The surface that this binder covered on its target, a DUF3000 domain-containing protein, consisted of an exposed β-strand, charged side chains on the strand next to it, and a nearby helix and loop. The binder was a 90-residue minibinder. All structures and outcomes were computed rather than measured, with each effect judged by comparing predicted interfaces.

Target sequence: MASPSAAPEAFTRAVAGLRVDSPWSEILLEEITPPQKLAPYAFALSATVLRGEDEVASGRLILLHEPDGHEAWHGTLRLVTLITAELEADLATDPLLPAVAWSWLSDGLEHYAAAYTAIGGTVTQTASTRFGELAGPEPTADLEVRASWTPTSDDFGAHLRGWCAMLASTAGLPPPGVVSLSDRPRGVTTHRG

Starting binder sequence: MKILEARRINAYDADDNGKYYIVTVQRIEEDGKIKFRLIFYLEDGKKIVDVPENVSAEEVKEIIKESFPEIGNPYVIGTLLSKIFDFIEN

The predicted pose of the binder on its target:
């Protein structure tokens, strides 16, 4: 099977920039097959966020490239993410959590100077309860973030690090190299379950 | 009538002034049969729609659009549908 010819240089440079290590050792990155049909060129990473041996959050980051430009992107490159995390019961009913979680994305990108425009998306908080004989040990709850944004600078490593910061916030991890003054960071926290 | 399980879904749309869309779906046993109750939380109250166990995804999608006609973001509709229908199927 013949490989396609070389991808556009802008895409190739962006992919190279995304191939950097996470600032958090708890966040394991893996290249995965990108989804089809979204753009002529795509690159995808998956993330698994661990606390000990437990996966407490996961994510996908997809780089899309349309060389002719895309009106909704206001550019030729787009980053798209889906992040999921299990929530503690206290957070499952906090009505402000989705708005707070949304702020973690822009906060992370800006902390690492990942310049962007056209950021948008949704945050979905769910809580499920079983009654009677079906009741489990605890209600289940999760948080799902779907977002996309357009990079406006060449430093795609900054975008990777900002995205990792979002993952860390959803998992309740401290910033890298910072010792927490508490046994449990505030925010989204998951337990072995 | 006996409620077996419920799921509350709060979908926050960052693109529409941070608007929230809240739905509860309940699995209900009534007269030996399973049905689902959708509860849409509106500014002035709530809207309740009961659907049979074999409801289609397209039918649920239309109920969402009728219940929240102000949703302009198709991703919000898709998210609500996905979370509701996942509950119905599992």
């Amino acid at each position: 099977m013949a490989s396609p010819s070389a991808a556009p240089e802008a895409f190739t440079r962006a992919v190279a920039g995304l191939r950097v290590d996470s600032p958090w050792s708890e966040i394991l990155l893996e290249e995965i097959t990108p989804p089809q049909k979204l753009a002529p060129y795509a690159f995808a990473l998956s993330a698994t966020v661990l606390r000990g041996e437990d996966e407490v959050a996961s994510g996908r980051l997809i780089l899309l490239h349309e060389p002719d430009g895309h009106e909704a992107w206001h550019g030729t490159l787009r980053l798209v993410t889906l992040i999921t995390a299990e929530l503690e019961a206290d957070l499952a009913t906090d009505p402000l959590l989705p708005a707070v979680a949304w702020s973690w994305l822009s906060d992370g990108l800006e902390h690492y100077a990942a310049a962007y425009t056209a950021i948008g998306g949704t945050v979905t908080q769910t809580a499920s309860t079983r009654f009677g004989e079906l009741a489990g040990p605890e209600p289940t709850a999760d948080l799902e973030v779907r977002a996309s944004w357009t990079p406006t600078s060449d430093d795609f490593g900054a975008h990777l690090r900002g995205w990792c910061a979002m993952l860390a916030s959803t998992a309740g991890l401290p910033p890298p190299g910072v010792v927490s003054l508490s046994d449990r960071p505030r925010g989204v926290t998951t337990h072995r379950g | 009538m006996k409620i077996l399980e419920a799921r509350r879904i709060n979908a926050y749309d960052a693109d529409d002034n941070g608007k929230y869309y809240i739905v509860t779906v309940q699995r209900i046993e009534e007269d030996g049969k399973i049905k689902f109750r959708l509860i849409f939380y509106l500014e002035d109250g709530k809207k309740i729609v009961d659907v049979p166990e074999n409801v289609s995804a397209e039918e649920v999608k239309e109920i969402i659009k009728e219940s929240f006609p102000e949703i302009g973001n198709p991703y919000v509709i898709g998210t609500l549908l996905s979370k509701i229908f996942d509950f119905i199927e599992n």

In the starting model, the binder's first strand and the following loop made a ladder of backbone hydrogen bonds along the target from Phe131 to Gly121. The binder's second helix lay beside this pairing, near target Thr124 and Glu144. Each mutant was made from the running best, initially the starting design, and compared with it.

## Mutant 1: Leu4Lys

Binder Leu4, in the first strand, shared a backbone hydrogen bond with target Phe131. Its replacement with lysine was predicted to be neutral and was not kept. Lys4 made the same bond, which suggested that the contact did not depend on a hydrophobic side chain.

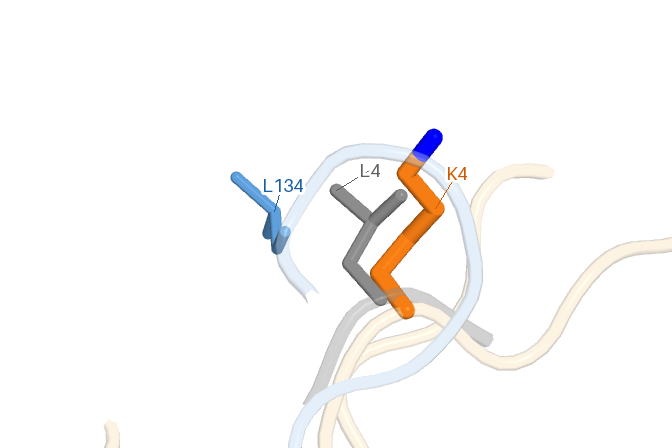
Leu4Lys beside target Leu134, with the old side chain in gray, the new one in orange and the target in blue. Dashes in these pictures mark polar contacts in a single prediction; the text follows the consensus of the predictions, so the two can differ.

## Mutant 2: Ala14Leu

Leucine replaced binder Ala14, a loop residue that rested against target Trp102 and bonded backbone to backbone with Gly121. The mutant scored far below the running best and was dropped.

Leu14 kept both contacts and spread across target Gly120 through Val123. Binder Tyr12 also gained a hydrogen bond to target Thr122, while binder Asn73 and Tyr75 reached target Gly121. These additions did not explain the loss, although fitting a bulky group so close to the strand may have strained the pairing.

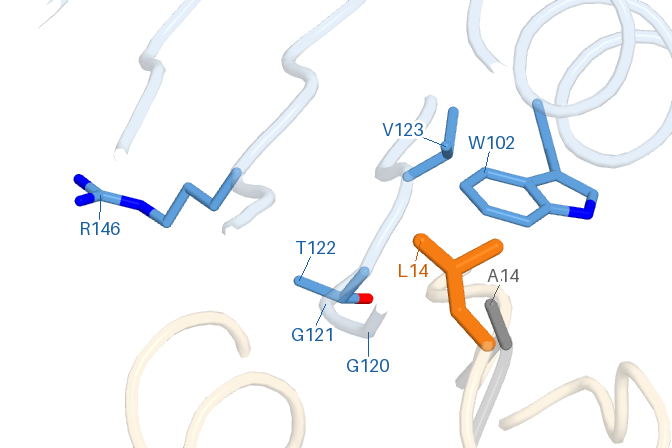
Ala14Leu among target Trp102, Gly120 through Val123, and Arg146.

## Mutant 3: Arg8His

Midway along the binder's first strand, Arg8 paired with the backbone of target Ala127. With histidine there, the design ranked about the same, so arginine stayed. The backbone bond persisted, and neither the length nor the charge of arginine appeared necessary.

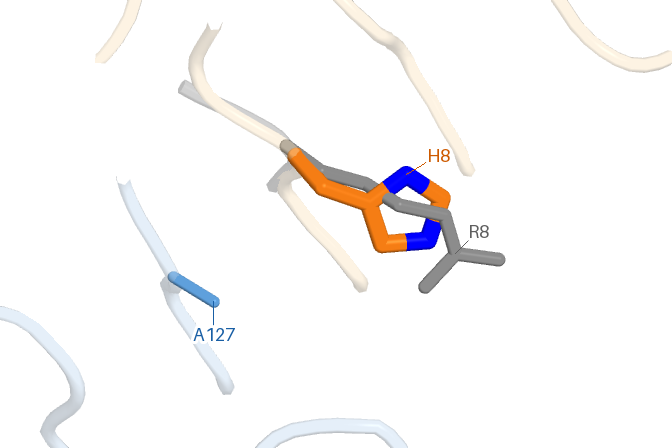
Arg8His opposite target Ala127.

## Mutant 4: Tyr12Arg

Binder Tyr12, in the first strand, nestled against target Pro98, Ala99, Trp102 and Val123 and made a backbone bond with Val123. Replacing it with arginine was expected to reduce affinity, and tyrosine was retained.

Arg12 preserved the backbone bond and still touched Pro98 and Ala99, but its packing against Trp102 and Val123 was gone. A flexible, charged chain probably covered this nonpolar patch less well than an aromatic ring. A new salt bridge from binder Lys83 to target Asp142 did not make up the difference.

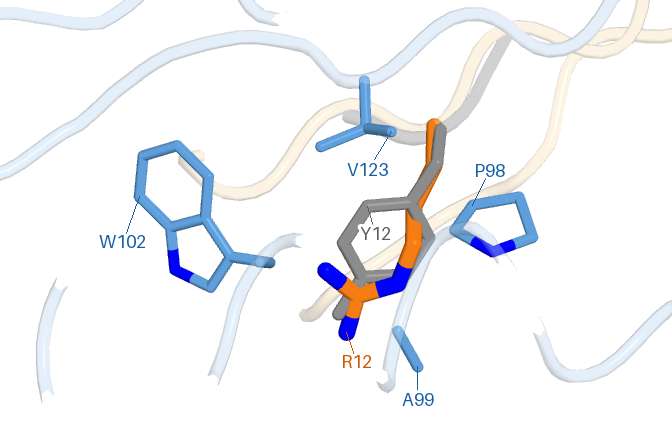
Tyr12Arg with target Pro98, Ala99, Trp102 and Val123.

## Mutant 5: Leu4Arg

Arginine took the place of binder Leu4, the backbone partner of target Phe131. The modelled interaction was essentially unchanged, and leucine remained. Like lysine, arginine maintained the bond, again suggesting that this position contributed through its main chain.

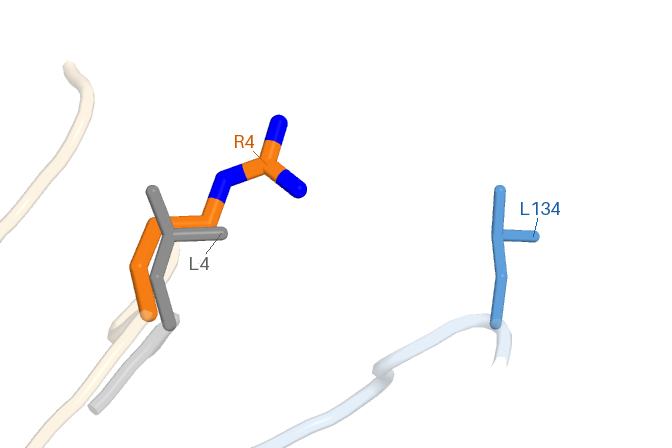
Leu4Arg near target Leu134.

## Mutant 6: Ile9Arg

Binder Ile9, in the first strand, only grazed target Thr124, Gln125 and Thr126. An arginine replacement was predicted to be strongly deleterious and was not carried forward.

Arg9 hydrogen-bonded to both threonines and lay against Thr124, but the binder shifted on the target and its Thr79 lost contact with Thr124. The long, charged side chain may not have fitted the original arrangement, whereas compact, β-branched isoleucine is well suited to a strand.

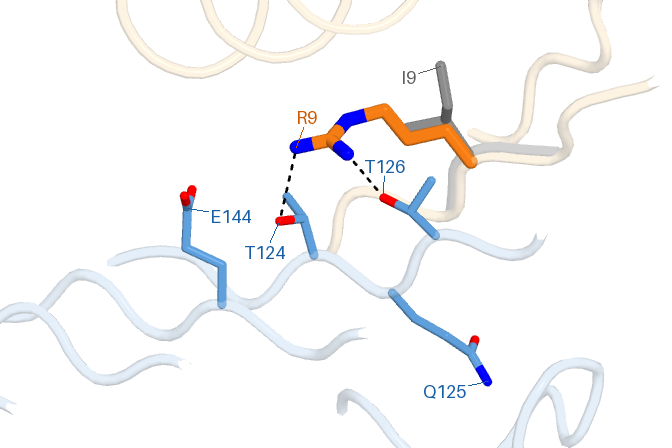
Ile9Arg with target Thr124, Gln125, Thr126 and Glu144.

## Mutant 7: Asn73Ser

Serine replaced Asn73, a binder loop residue in marginal contact with target Thr122. This mutant scored about level with the running best and was set aside. Ser73 had no consistent contact with the target, so the original touch had probably contributed little.

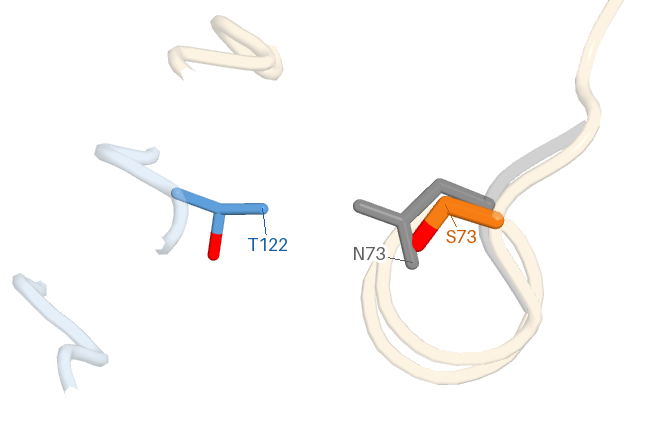
Asn73Ser near target Thr122.

## Mutant 8: Thr79Asp

Thr79, on the binder's second helix, leaned on target Thr124 and was replaced with aspartate. The mutant ranked better and became the running best.

Asp79 formed a hydrogen bond with target Thr122 and a salt bridge with Arg146, although it also sat close to the like charge of Glu144. A short side chain able to meet these polar partners plausibly suited the site, with repulsion offsetting some of the attraction.

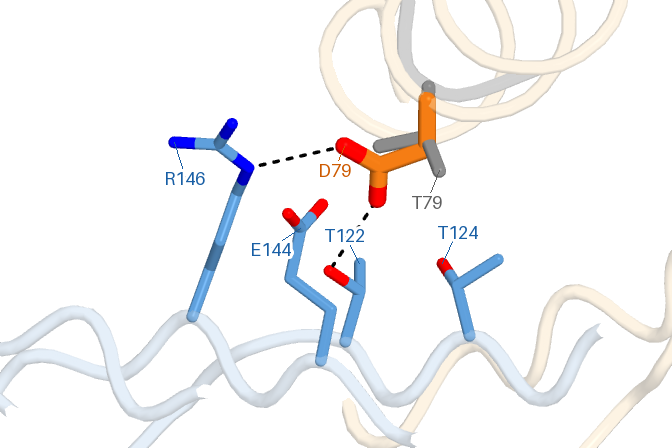
Thr79Asp among target Thr122, Thr124, Glu144 and Arg146.

## Mutant 9: Arg8Ile

In the design now carrying Asp79, isoleucine replaced binder Arg8, whose backbone bonded to target Ala127. No real change in affinity was predicted, and the running best stood. Ile8 held the same bond, as histidine had, so three quite different side chains seemed equally able to support the pairing.

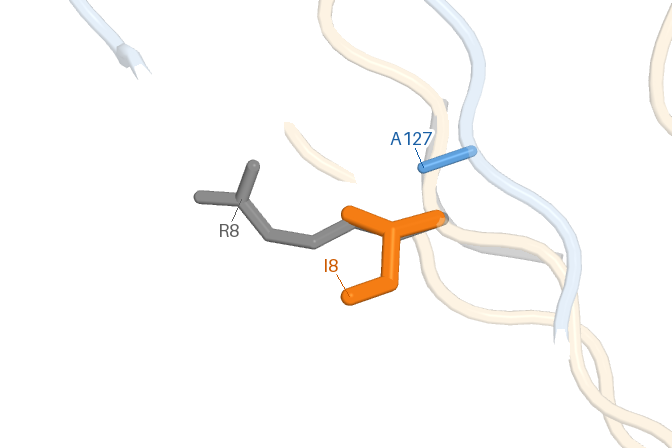
Arg8Ile opposite target Ala127.

## Mutant 10: Asn10His

Binder Asn10, in the first strand, held target Gln125 through both a backbone pairing and a further hydrogen bond. When it became histidine, the modelled interaction got weaker, and the replacement was discarded.

His10 retained the backbone pairing and touched target Pro95, but the additional bond to Gln125 disappeared. The small amide of asparagine likely offered a bonding geometry that the ring could not reproduce.

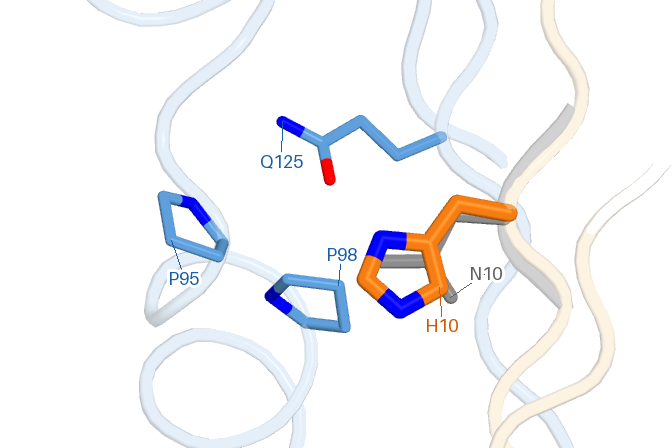
Asn10His with target Pro95, Pro98 and Gln125.

## Mutant 11: Asp79Trp

Tryptophan replaced binder Asp79, which had bonded to target Thr122 and paired with Arg146 close to Glu144. The design ranked far worse, leaving aspartate in place.

Trp79 lay against Thr122 and Arg146 without the hydrogen bond or salt bridge. Its large ring was probably a poor fit between the binder's helix and this polar face, though this mutant alone could not separate added bulk from lost bonds.

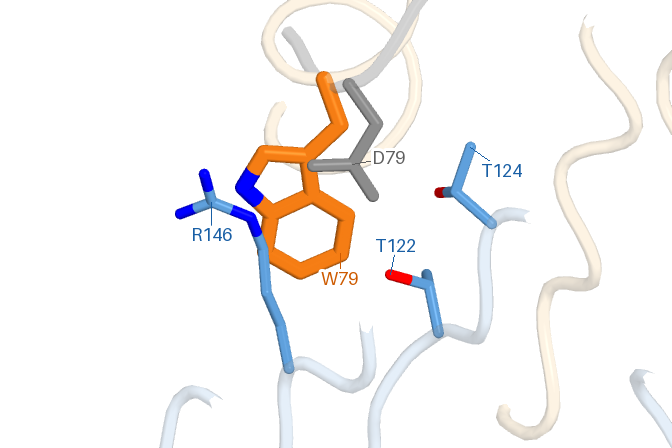
Asp79Trp with target Thr122, Thr124 and Arg146.

## Mutant 12: Tyr12His

Binder Tyr12, which covered target Pro98, Ala99, Trp102 and Val123, was exchanged for histidine. This replacement was predicted to be deleterious and was not adopted.

His12 kept the backbone bond and three of the packing partners but no longer reached Trp102. Arginine had lost that contact too, supporting the inference that a large aromatic ring was useful for spanning the whole patch.

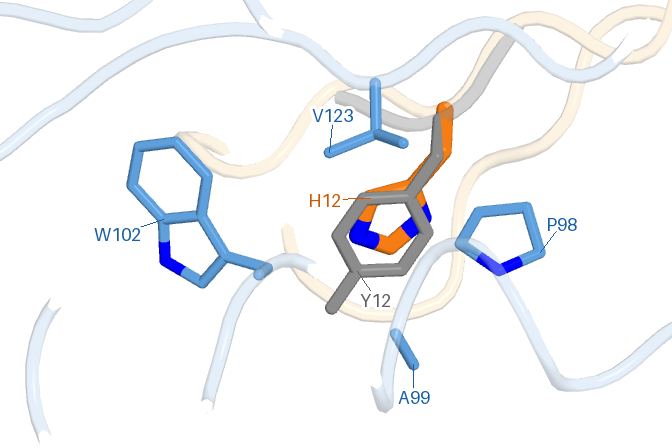
Tyr12His with target Pro98, Ala99, Trp102 and Val123.

## Mutant 13: Ala14Gly

A glycine replacement removed the methyl group of binder Ala14, the loop residue that touched target Trp102 and bonded to Gly121. The mutant ranked alongside the running best, which kept its alanine.

Gly14 preserved the Gly121 bond and used its backbone to hydrogen-bond with Trp102, while binder Asp79 gained a bond to target Thr124. Taken with the leucine result, this suggested that small size mattered more here than the methyl contact.

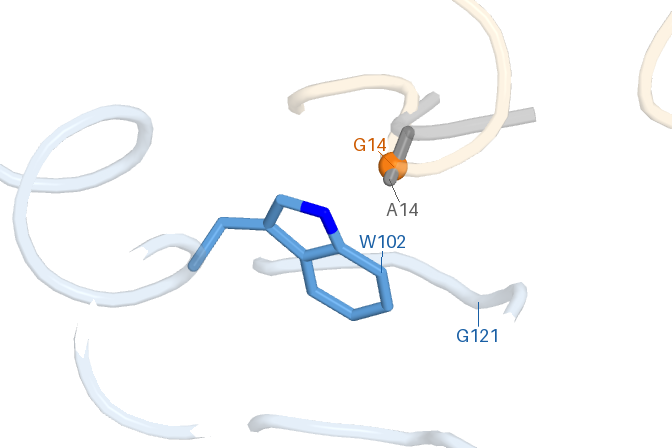
Ala14Gly beside target Trp102 and Gly121.

## Mutant 14: Asp79Ala

Binder Asp79, the partner of target Thr122 and Arg146 and a neighbour of Glu144, was trimmed to alanine. The predicted effect was neutral, and aspartate stayed.

Ala79 made only glancing contact with the target. Elsewhere, binder Ala6 met target Phe131, and binder Tyr12 and Tyr20 gained hydrogen bonds to target Thr122 and Pro95, respectively. These contacts, along with relief from Glu144 repulsion, may have balanced the lost bonds. The salt bridge thus appeared dispensable, making bulk the likelier problem with tryptophan.

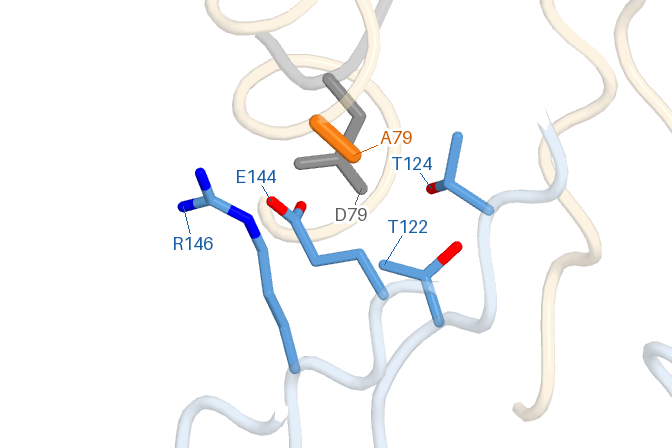
Asp79Ala among target Thr122, Thr124, Glu144 and Arg146.

## Mutant 15: Tyr75Met

Methionine replaced Tyr75, a residue of the binder's second helix that had no lasting contact with the target. The replacement was expected to enhance affinity and joined Asp79 in the running best.

Met75 settled against target Thr122 and Arg146. Its flexible chain could presumably follow the nonpolar portions of those side chains more closely than the rigid tyrosine ring could.

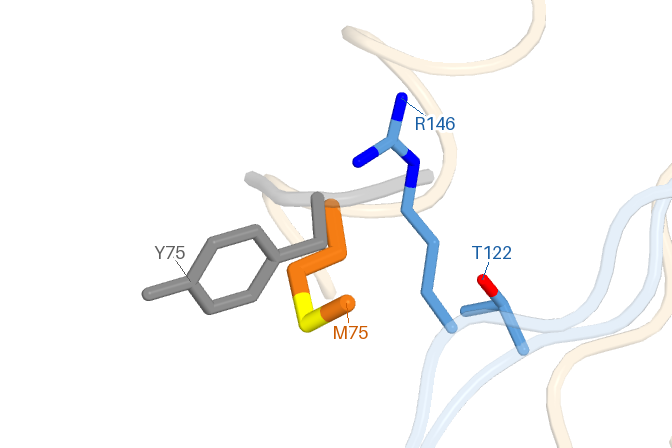
Tyr75Met beside target Thr122 and Arg146.

## Mutant 16: Tyr20Gln

Tyr20, on the binder's second strand, had bonded to the backbone of target Pro95 in the starting design but lacked a stable target contact in the running best. With glutamine in its place, the mutant scored above the running best and succeeded it.

Gln20 only brushed target Pro95 and Pro98, so direct contacts did not account for the gain. A slimmer side chain may have let the neighbouring interface settle more easily.

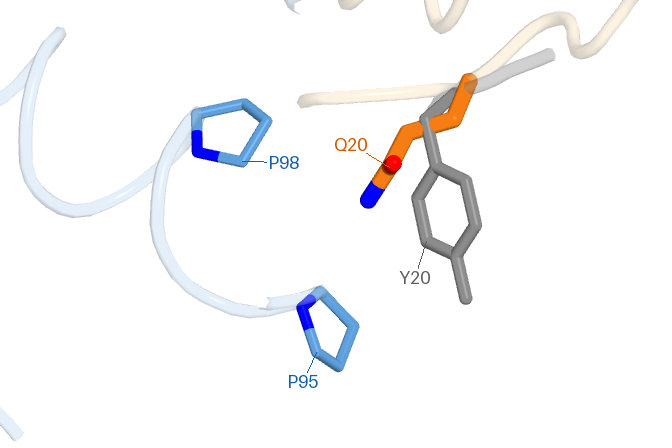
Tyr20Gln near target Pro95 and Pro98.

## The overall best design

The best design carried Tyr20Gln/Tyr75Met/Thr79Asp. It ranked far better than the starting design, and its interface was predicted with confidence.

Final binder sequence: MKILEARRINAYDADDNGKQYIVTVQRIEEDGKIKFRLIFYLEDGKKIVDVPENVSAEEVKEIIKESFPEIGNPMVIGDLLSKIFDFIEN

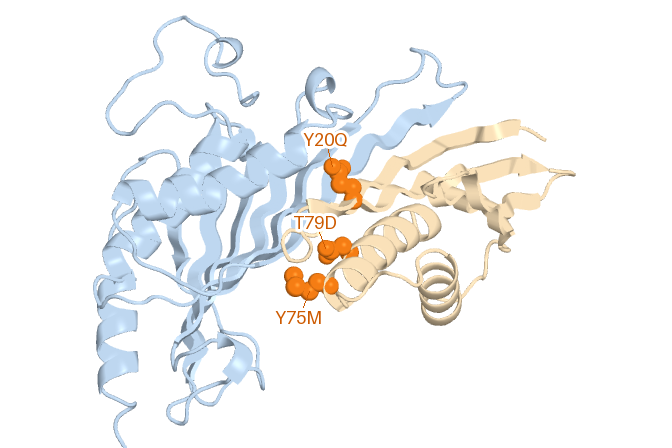
The final complex, with the target in pale blue, the binder in pale orange and the Tyr20Gln/Tyr75Met/Thr79Asp side chains as orange spheres.

## What this target wanted from a binder

The predictions favored a binder strand and loop paired along target Gly121 to Phe131, with backbone bonds from binder positions 4, 6, 8, 10, 12 and 14. Positions 4 and 8 tolerated every side chain tried. The more selective binder positions did best with compact isoleucine at 9, asparagine at 10 to bond with target Gln125, tyrosine at 12 to span the nonpolar patch out to target Trp102, and alanine or glycine at 14.

On the binder's second helix, the models preferred flexible methionine at 75, against target Thr122 and Arg146, and a small residue at 79, where aspartate and alanine ranked alike. Binder Lys83 formed salt bridges with target Asp142 and Glu144 in the final model, although it was never varied. At binder position 20, glutamine was favored over tyrosine despite little direct contact.

The predictions argued against bulk at binder positions 14 and 79, arginine at 9, and replacements that gave up the extra hydrogen bond at 10 or the aromatic reach at 12. Extra contacts were not in themselves a reason to choose a larger side chain, since Leu14 and Arg9 both added them and ranked far worse.